# Designing a minibinder against a DUF937 domain-containing protein

The target is a DUF937 domain-containing protein from Cyanobacteriota.

Target sequence: MTTVTPDEITQAHSALTSDPNAIAALKVIEECEGNLEDAFEVLMVESGAEEEGNRQGFGTSLEQFAKKCRDVICQEDFQEEFVDGLSRDLLNALVPVVTAQLAMMGNLPAALAIPVVMYVLKRGVKRFCKSADGES

Starting binder sequence: NLTKKELRERLRELLNSYRAWNEYYEKHGKEADEVFGLTFEQYKEKFKTLRKKLRAAKKKEEREKAKSKGKKGKKKN

In silico complex, binder last:
């Protein structure tokens, strides 16, 4: 379980002020007391629709979704920084690439990019990319 | 009239229920609706209602902080 602090929520909001999806997602993250897994699930439920016996992309955790975005997250340019906190530069760089990946995965809402990116940054991009490959 | 803390606890409980429903749904499909007594759309409505209450509780807290901050600016007594 990955939790961000109120200061980290404020920092993310400040870094992403022009992104209406970030505003929506950060409200949910705050409502969930910074729990990124919980916020991810709320965003998924609210954006989802049940079609003829199936739901798209559900049954997948925040960590599993982040791993599905591995190719766009784990570029060399993003792995030059060993940061345990939320970097403004990385937030602004990663949110658009994860948003694009979610759109490619079949109409997943852009707001989901926020908890995914914050999860990755909270762990550190380099550390995430090693574990996402199955390495420890 | 539930507190903000109690509403957050209820949100966690609803999330846990949804996660169990979703896990069952992944294996068995719409049979999850009968087992849990709730459909996906009913979960969505429960989340929407609870979040509305949380937003109202947050606004009430903010109004009370603004009033207290104004009154604490200068002591008259």
């Amino acid at each position: 379980m990955t939790t961000v602090t109120p200061d980290e929520i404020t920092q993310a909001h400040s870094a992403l002020t022009s992104d209406p999806n970030a505003i929506a997602a950060l409200k949910v993250i705050e409502e969930c007391e910074g729990n990124l897994e919980d916020a991810f699930e709320v965003l998924m439920v609210e954006s989802g629709a049940e079609e003829e016996g199936n739901r798209q992309g559900f049954g997948t955790s925040l960590e599993q979704f982040a791993k599905k975005c591995r190719d766009v997250i784990c570029q060399e340019d993003f792995q030059e920084e060993f940061v345990d906190g939320l970097s403004r530069d990385l937030l602004n760089a990663l949110v658009p690439v994860v948003t694009a990946q979610l759109a490619m995965m079949g109409n997943l809402p852009a707001a989901l990019a926020i908890p995914v990116v914050m999860y990755v940054l909270k762990r550190g991009v380099k550390r995430f990319c090693k574990s996402a490959d199955g390495e420890s | 009239n539930l507190t903000k803390k109690e509403l957050r606890e209820r949100l966690r409980e609803l999330l846990n229920s949804y996660r169990a429903w979703n896990e069952y749904y992944e294996k068995h499909g719409k049979e999850a609706d009968e087992v849990f007594g709730l459909t996906f759309e009913q979960y969505k409505e429960k989340f929407k209602t609870l979040r509305k209450k949380l937003r109202a509780a947050k606004k009430k807290e903010e109004r009370e902080k603004a009033k207290s901050k104004g009154k604490k600016g200068k002591k008259k007594n």

All structures and binding effects described here are inferred by computation, not observed in experiments.

## p.Arg12Glu + p.Arg51Lys + p.Leu54Phe

Problem: How do these swaps in binder helices 1 and 3 compare with the starting design, our first reference?

Solution: The variant ranks far lower, with no reliable placement. In the reference, binder Arg12 forms a salt bridge with target Glu33, Arg51 pairs with target Glu31 and Glu46, and Leu54 has no steady partner. Glu12 could repel its acidic neighbour and lysine may bridge less well, but no swap is isolated.

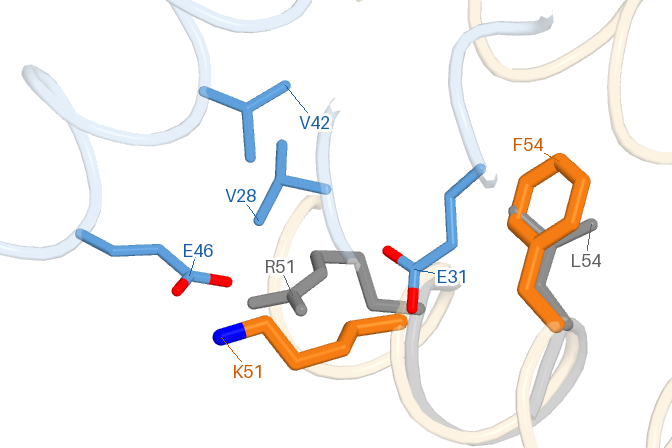
Binder p.Arg51Lys + p.Leu54Phe near target Glu31 and Glu46, with old side chains gray, new ones orange and target residues blue. Throughout, dashed lines are the polar contacts of just the one model drawn; the text counts only contacts that most of the models share.

## p.Arg55Gln

Problem: What happens when this helix 3 arginine loses its charge?

Solution: The swap is predicted to strengthen binding, and the variant becomes the reference. Binder Arg55 only grazes target Glu31, whereas Gln55 hydrogen-bonds to it, and binder Arg51 now also rests against that glutamate. The shorter polar side chain may fit this spot better.

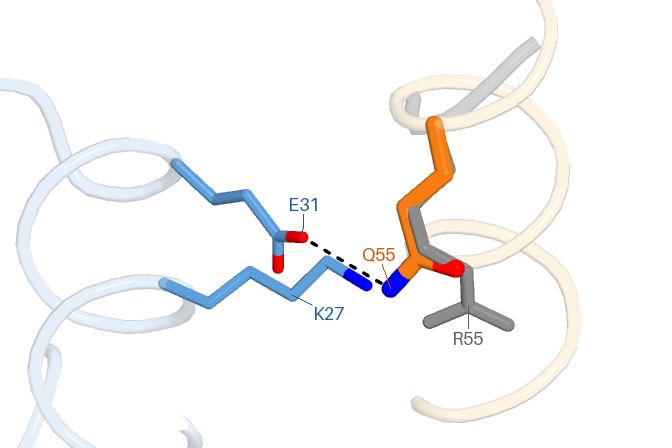
Binder p.Arg55Gln near target Lys27 and Glu31.

## p.Leu11Trp + p.Leu15Val + p.Lys30Arg

Problem: What follows from resizing two helix 1 leucines alongside a conservative helix 2 swap?

Solution: The modelled interface deteriorates sharply, leaving no dependable pose. In the reference, binder Leu11 brushes target Glu31, Cys32 and Val42, Leu15 lies against target Asp38 and Val42, and Lys30 has no lasting contact. Tryptophan may crowd the site, or valine may fall short of it.

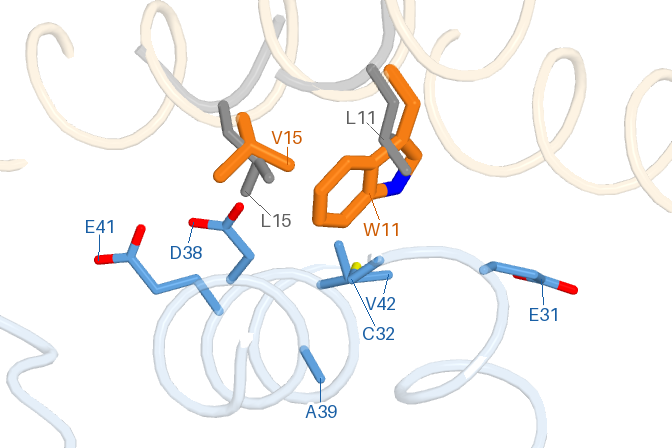
Binder p.Leu11Trp + p.Leu15Val near target Glu31, Cys32, Asp38 and Val42.

## p.Arg10Lys

Problem: Does the type of positive charge matter at this helix 1 position?

Solution: The ranking is essentially unchanged, so the reference stays. Neither side chain engages the target steadily. New contacts elsewhere, including binder Trp21 against target Arg55, bring no evident benefit.

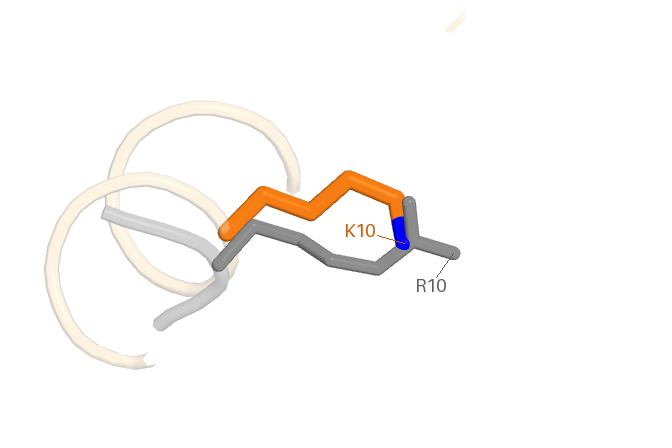
Binder p.Arg10Lys, with no target residue close enough to draw.

## p.Glu41Met + p.Leu54Pro

Problem: How does helix 3 respond to methionine and proline?

Solution: The pair is predicted to impair binding severely, and no convincing complex forms. Replacing binder Glu41 removes a like charge near target Glu50, while Leu54 has only a glancing contact with target Glu31 to lose. Proline, which disrupts helical hydrogen bonding, is the likelier but untested cause.

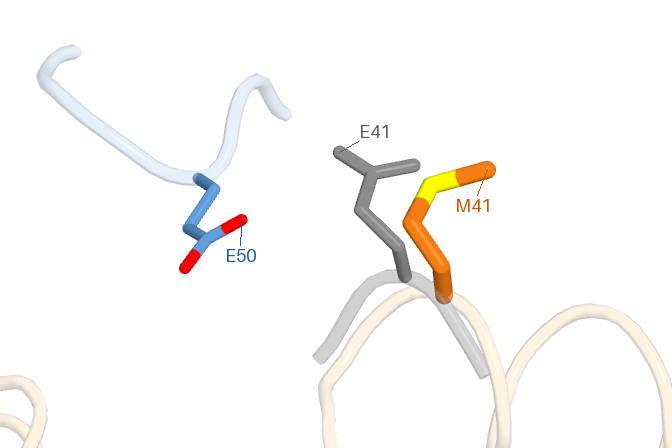
Binder p.Glu41Met near target Glu50.

## p.Asn22Gln + p.Glu41Tyr

Problem: What do a longer amide in helix 1 and an aromatic ring in helix 3 achieve?

Solution: Predicted binding is about the same, and neither swap is kept. Binder Asn22 skims target Gly59, whereas Gln22 hydrogen-bonds to target Glu41 and Glu50 and meets Phe58. Binder Tyr41 removes the like charge but scarcely reaches target Glu51. Lost salt bridges, from binder Arg8 to target Glu33 and binder Arg19 to target Glu41, may offset the gains.

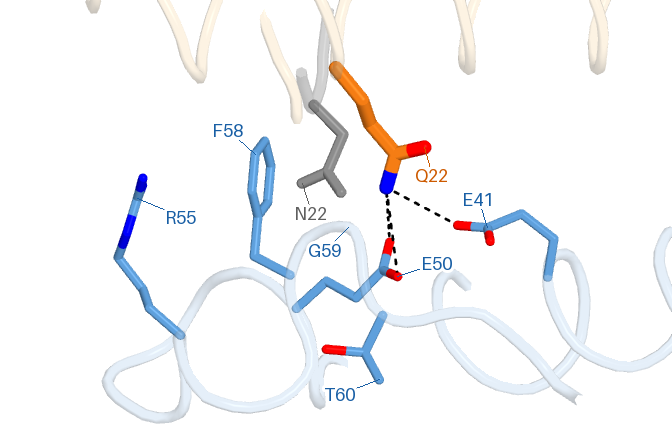
Binder p.Asn22Gln near target Glu41, Glu50, Phe58 and Gly59.

## p.Leu11Ile + p.Asn22Asp + p.Glu41Gln

Problem: What if helix 1 gains a branched residue and an acid while helix 3 loses an acid?

Solution: This variant ranks lower. The pose shifts: binder Ile11 meets target Glu41 and Val45, Asp22 forms a salt bridge with target Arg55, and binder Gln41 has no steady partner. Binder Arg12 loses its bridge to target Glu33, and binder Phe40 leaves target Gly48. The new contacts apparently fail to compensate.

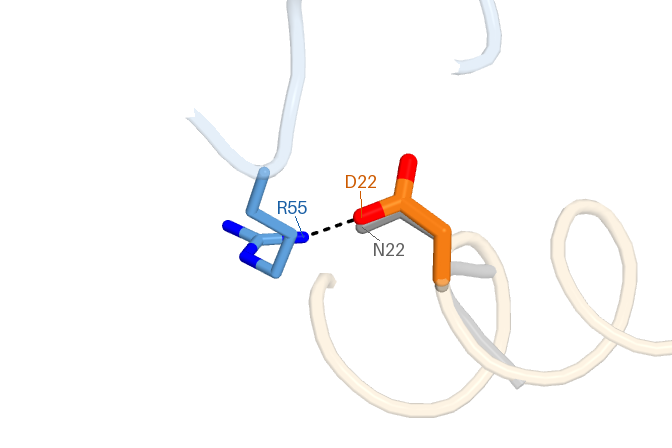
Binder p.Asn22Asp near target Arg55, with the old binder laid onto the new pose.

## p.Lys44Gln

Problem: Can glutamine stand in for this helix 3 lysine?

Solution: The swap is predicted to weaken binding greatly. Binder Lys44 hydrogen-bonds to the backbone of target Glu46 and Gly48, while Gln44, in a different pose, bonds to the backbone of target Glu50. In this sequence, the lysine seems to help hold the binder in position.

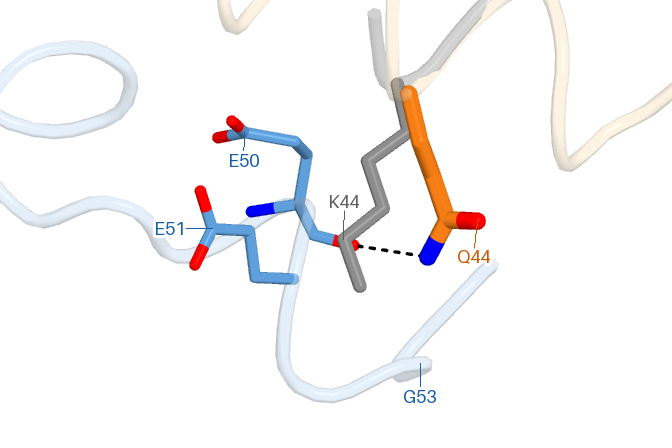
Binder p.Lys44Gln near target Glu50, Glu51 and Gly53, with the old binder laid onto the new pose.

## p.Arg51Phe

Problem: What does an aromatic ring do in place of this helix 3 arginine?

Solution: The variant falls far below the reference and has no trustworthy pose. Binder Arg51 lies against target Glu31 and Glu46 and forms salt bridges with both. Phenylalanine cannot balance those charges, which probably explains the loss.

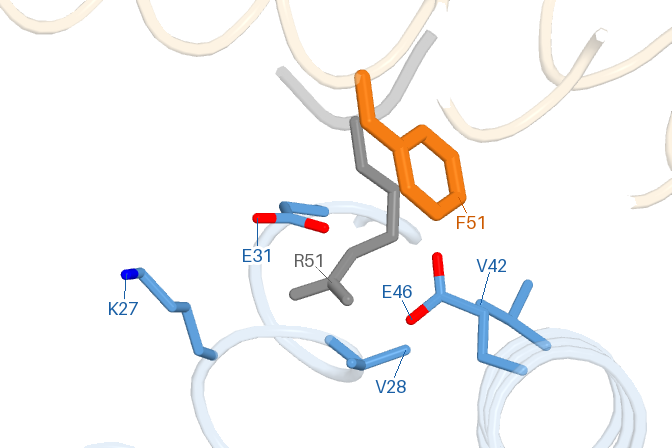
Binder p.Arg51Phe near target Glu31, Val42 and Glu46.

## p.Gln55Phe

Problem: How does the same ring fare one helical turn further along?

Solution: Predicted binding is much weaker, and the binder's placement becomes uncertain. Phenylalanine cannot reproduce the hydrogen bond from binder Gln55 to target Glu31, and its nonpolar bulk may suit these charged surroundings poorly.

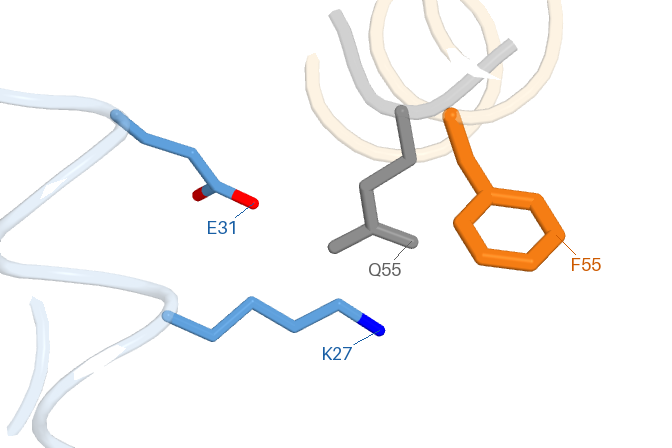
Binder p.Gln55Phe near target Lys27 and Glu31.

## p.Asn22Arg + p.Glu41Lys + p.Lys44Gln

Problem: What happens when p.Lys44Gln comes with new positive charges in helices 1 and 3?

Solution: The modelled interface improves, giving a new reference. Binder Arg22 forms a salt bridge with target Glu41 and rests on Phe58. Binder Lys41 replaces a likely repulsion with a bridge to target Glu51, and Gln44 hydrogen-bonds to the backbone of target Val45 and Glu46. The gain comes despite binder Gln55 losing its bond to target Glu31 and binder Arg8 its bridge to target Glu33.

Since p.Lys44Gln alone ranks far lower, its effect depends on context. The added charges may secure the pose, though neither is tested separately.

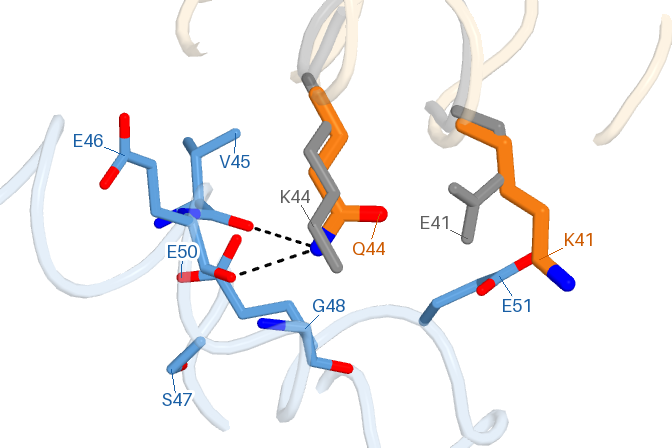
Binder p.Lys44Gln + p.Glu41Lys near target Val45, Glu46, Glu50 and Glu51.

## p.Lys76Leu

Problem: Does a hydrophobic residue in the binder's terminal loop make a difference?

Solution: The ranking holds level, and the reference stands. Neither residue makes a stable target contact. A new hydrogen bond from binder Tyr25 to target Glu52 has no clear effect.

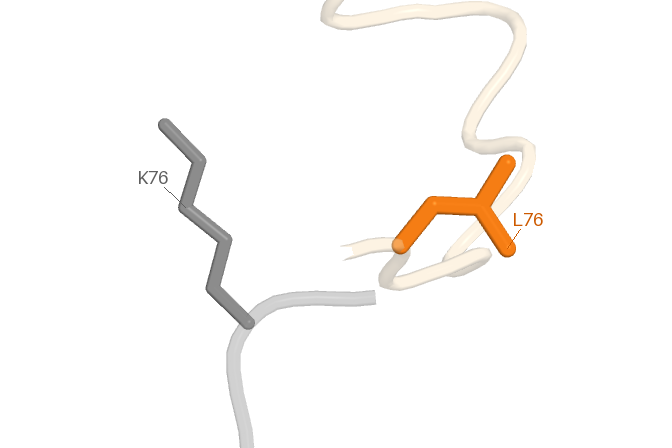
Binder p.Lys76Leu, with no target residue close enough to draw.

## p.Arg8Ile + p.Glu26Met

Problem: What comes of making two charged helix 1 residues hydrophobic?

Solution: Together they are predicted to improve binding, and both enter the reference. Binder Ile8 keeps the contact with target Glu33 but gives up arginine's salt bridge to target Glu30. Binder Met26, like Glu26, lies against target Phe58. Methionine plausibly suits that ring better and removes an acid facing an acidic target, but the credit cannot be divided.

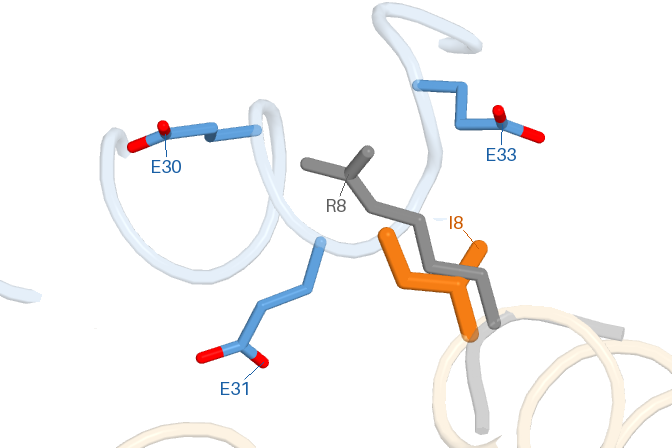
Binder p.Arg8Ile near target Glu30, Glu31 and Glu33.

## p.Ile8Val + p.Leu15Gln + p.Phe40Ile

Problem: How do smaller or more polar residues perform at these hydrophobic positions in helices 1 and 3?

Solution: They are predicted to impair binding markedly. Binder Val8 still meets target Glu33, and Gln15 keeps leucine's neighbours while adding hydrogen bonds to target Glu41 and the Asp38 backbone. However, binder Phe40 covers target Val45, Gly48, Glu50 and Glu51, whereas Ile40 reaches only Glu50. Lost coverage or a polar group beside target Val42 could be responsible.

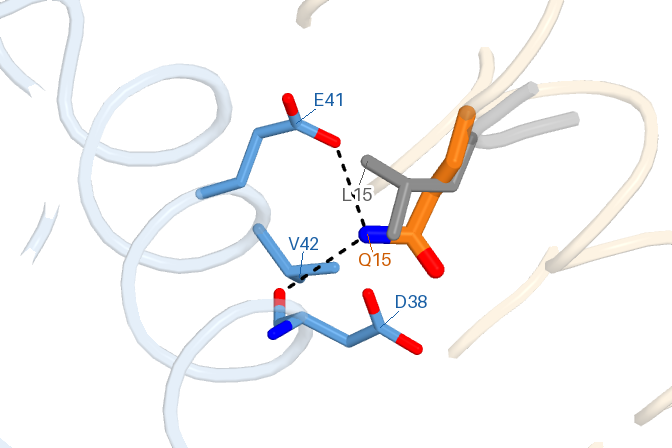
Binder p.Leu15Gln near target Asp38, Glu41 and Val42.

## p.Arg19Asn + p.Phe40Tyr + p.Arg51Tyr

Problem: What results from asparagine in helix 1 and two tyrosines in helix 3?

Solution: The variant ranks much lower, without a credible pose. It removes the charges that link binder Arg19 to target Asp38 and Glu41, and binder Arg51 to target Glu31 and Glu46. This echoes p.Arg51Phe, so the result says little about the extra hydroxyl at binder position 40.

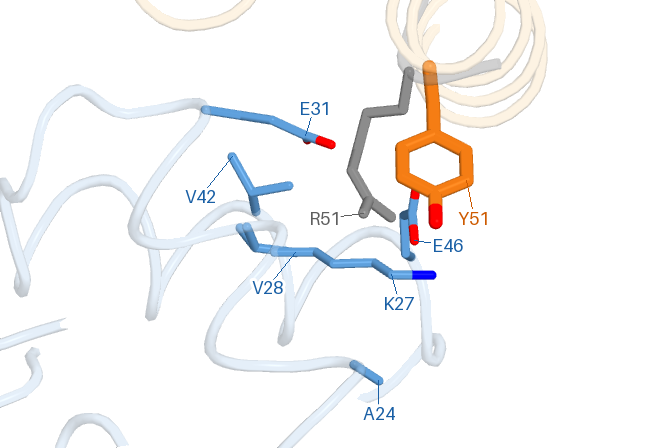
Binder p.Arg51Tyr near target Glu31, Val42 and Glu46.

## p.Lys65Glu + p.Ser68Lys

Problem: Does rearranging charge late in helix 3 matter?

Solution: Predicted binding is effectively unaltered, and the reference is retained. Neither position touches the target consistently, before or after.

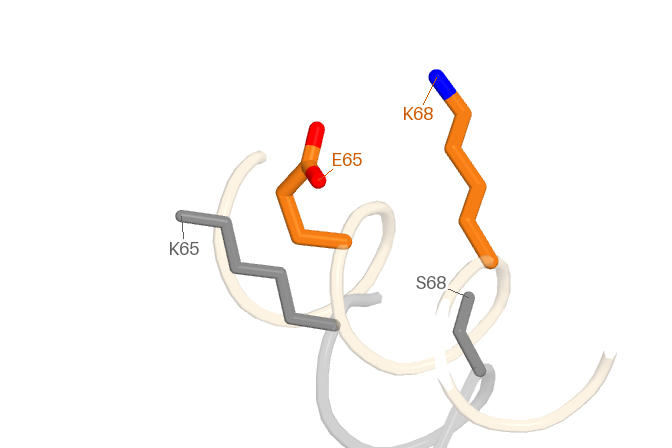
Binder p.Lys65Glu + p.Ser68Lys, with no target residue close enough to draw.

## What this target wants from a binder

The best design carries p.Arg8Ile + p.Asn22Arg + p.Glu26Met + p.Glu41Lys + p.Lys44Gln + p.Arg55Gln. It ranks far higher than the start, with a confidently predicted interface.

Final binder sequence: NLTKKELIERLRELLNSYRAWREYYMKHGKEADEVFGLTFKQYQEKFKTLRKKLQAAKKKEEREKAKSKGKKGKKKN

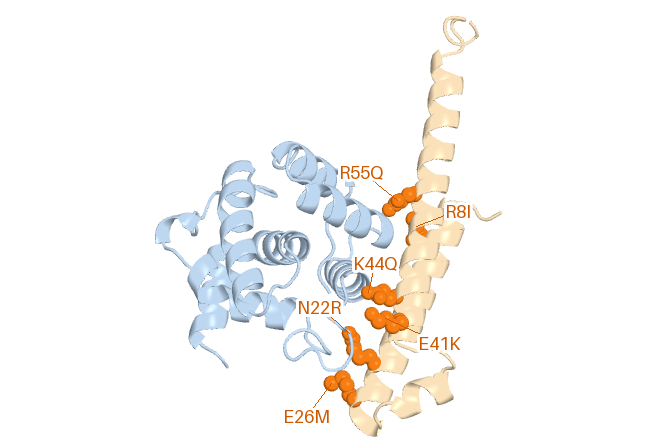
The final complex, with the target pale blue, the binder pale orange and changed side chains as orange spheres.

The predictions favor positive charges on binder helices 1 and 3, facing the target's acids. Binder Arg51, between target Glu31 and Glu46, has the most direct support. Binder Arg12 pairs with target Glu33, Arg19 with Asp38 and Glu41, Arg22 with Glu41 and Glu50, Lys41 with Glu51, and Lys58 with Glu30.

They also favor substantial nonpolar side chains over the target's hydrophobic spots: binder Leu15, Tyr18, Phe40 and Phe47 around target Val42 and Val45, and binder Trp21, Tyr25 and Met26 around target Phe58. Glutamine suits binder position 55, but suits position 44 only alongside the Arg22 and Lys41 pair.

The models argue against phenylalanine at binder positions 51 and 55 and, less directly, against helical proline, acids facing acids, and shrinking Leu15 or Phe40. Swaps at non-contacting positions 10, 65, 68 and 76 offer no clear predicted gain.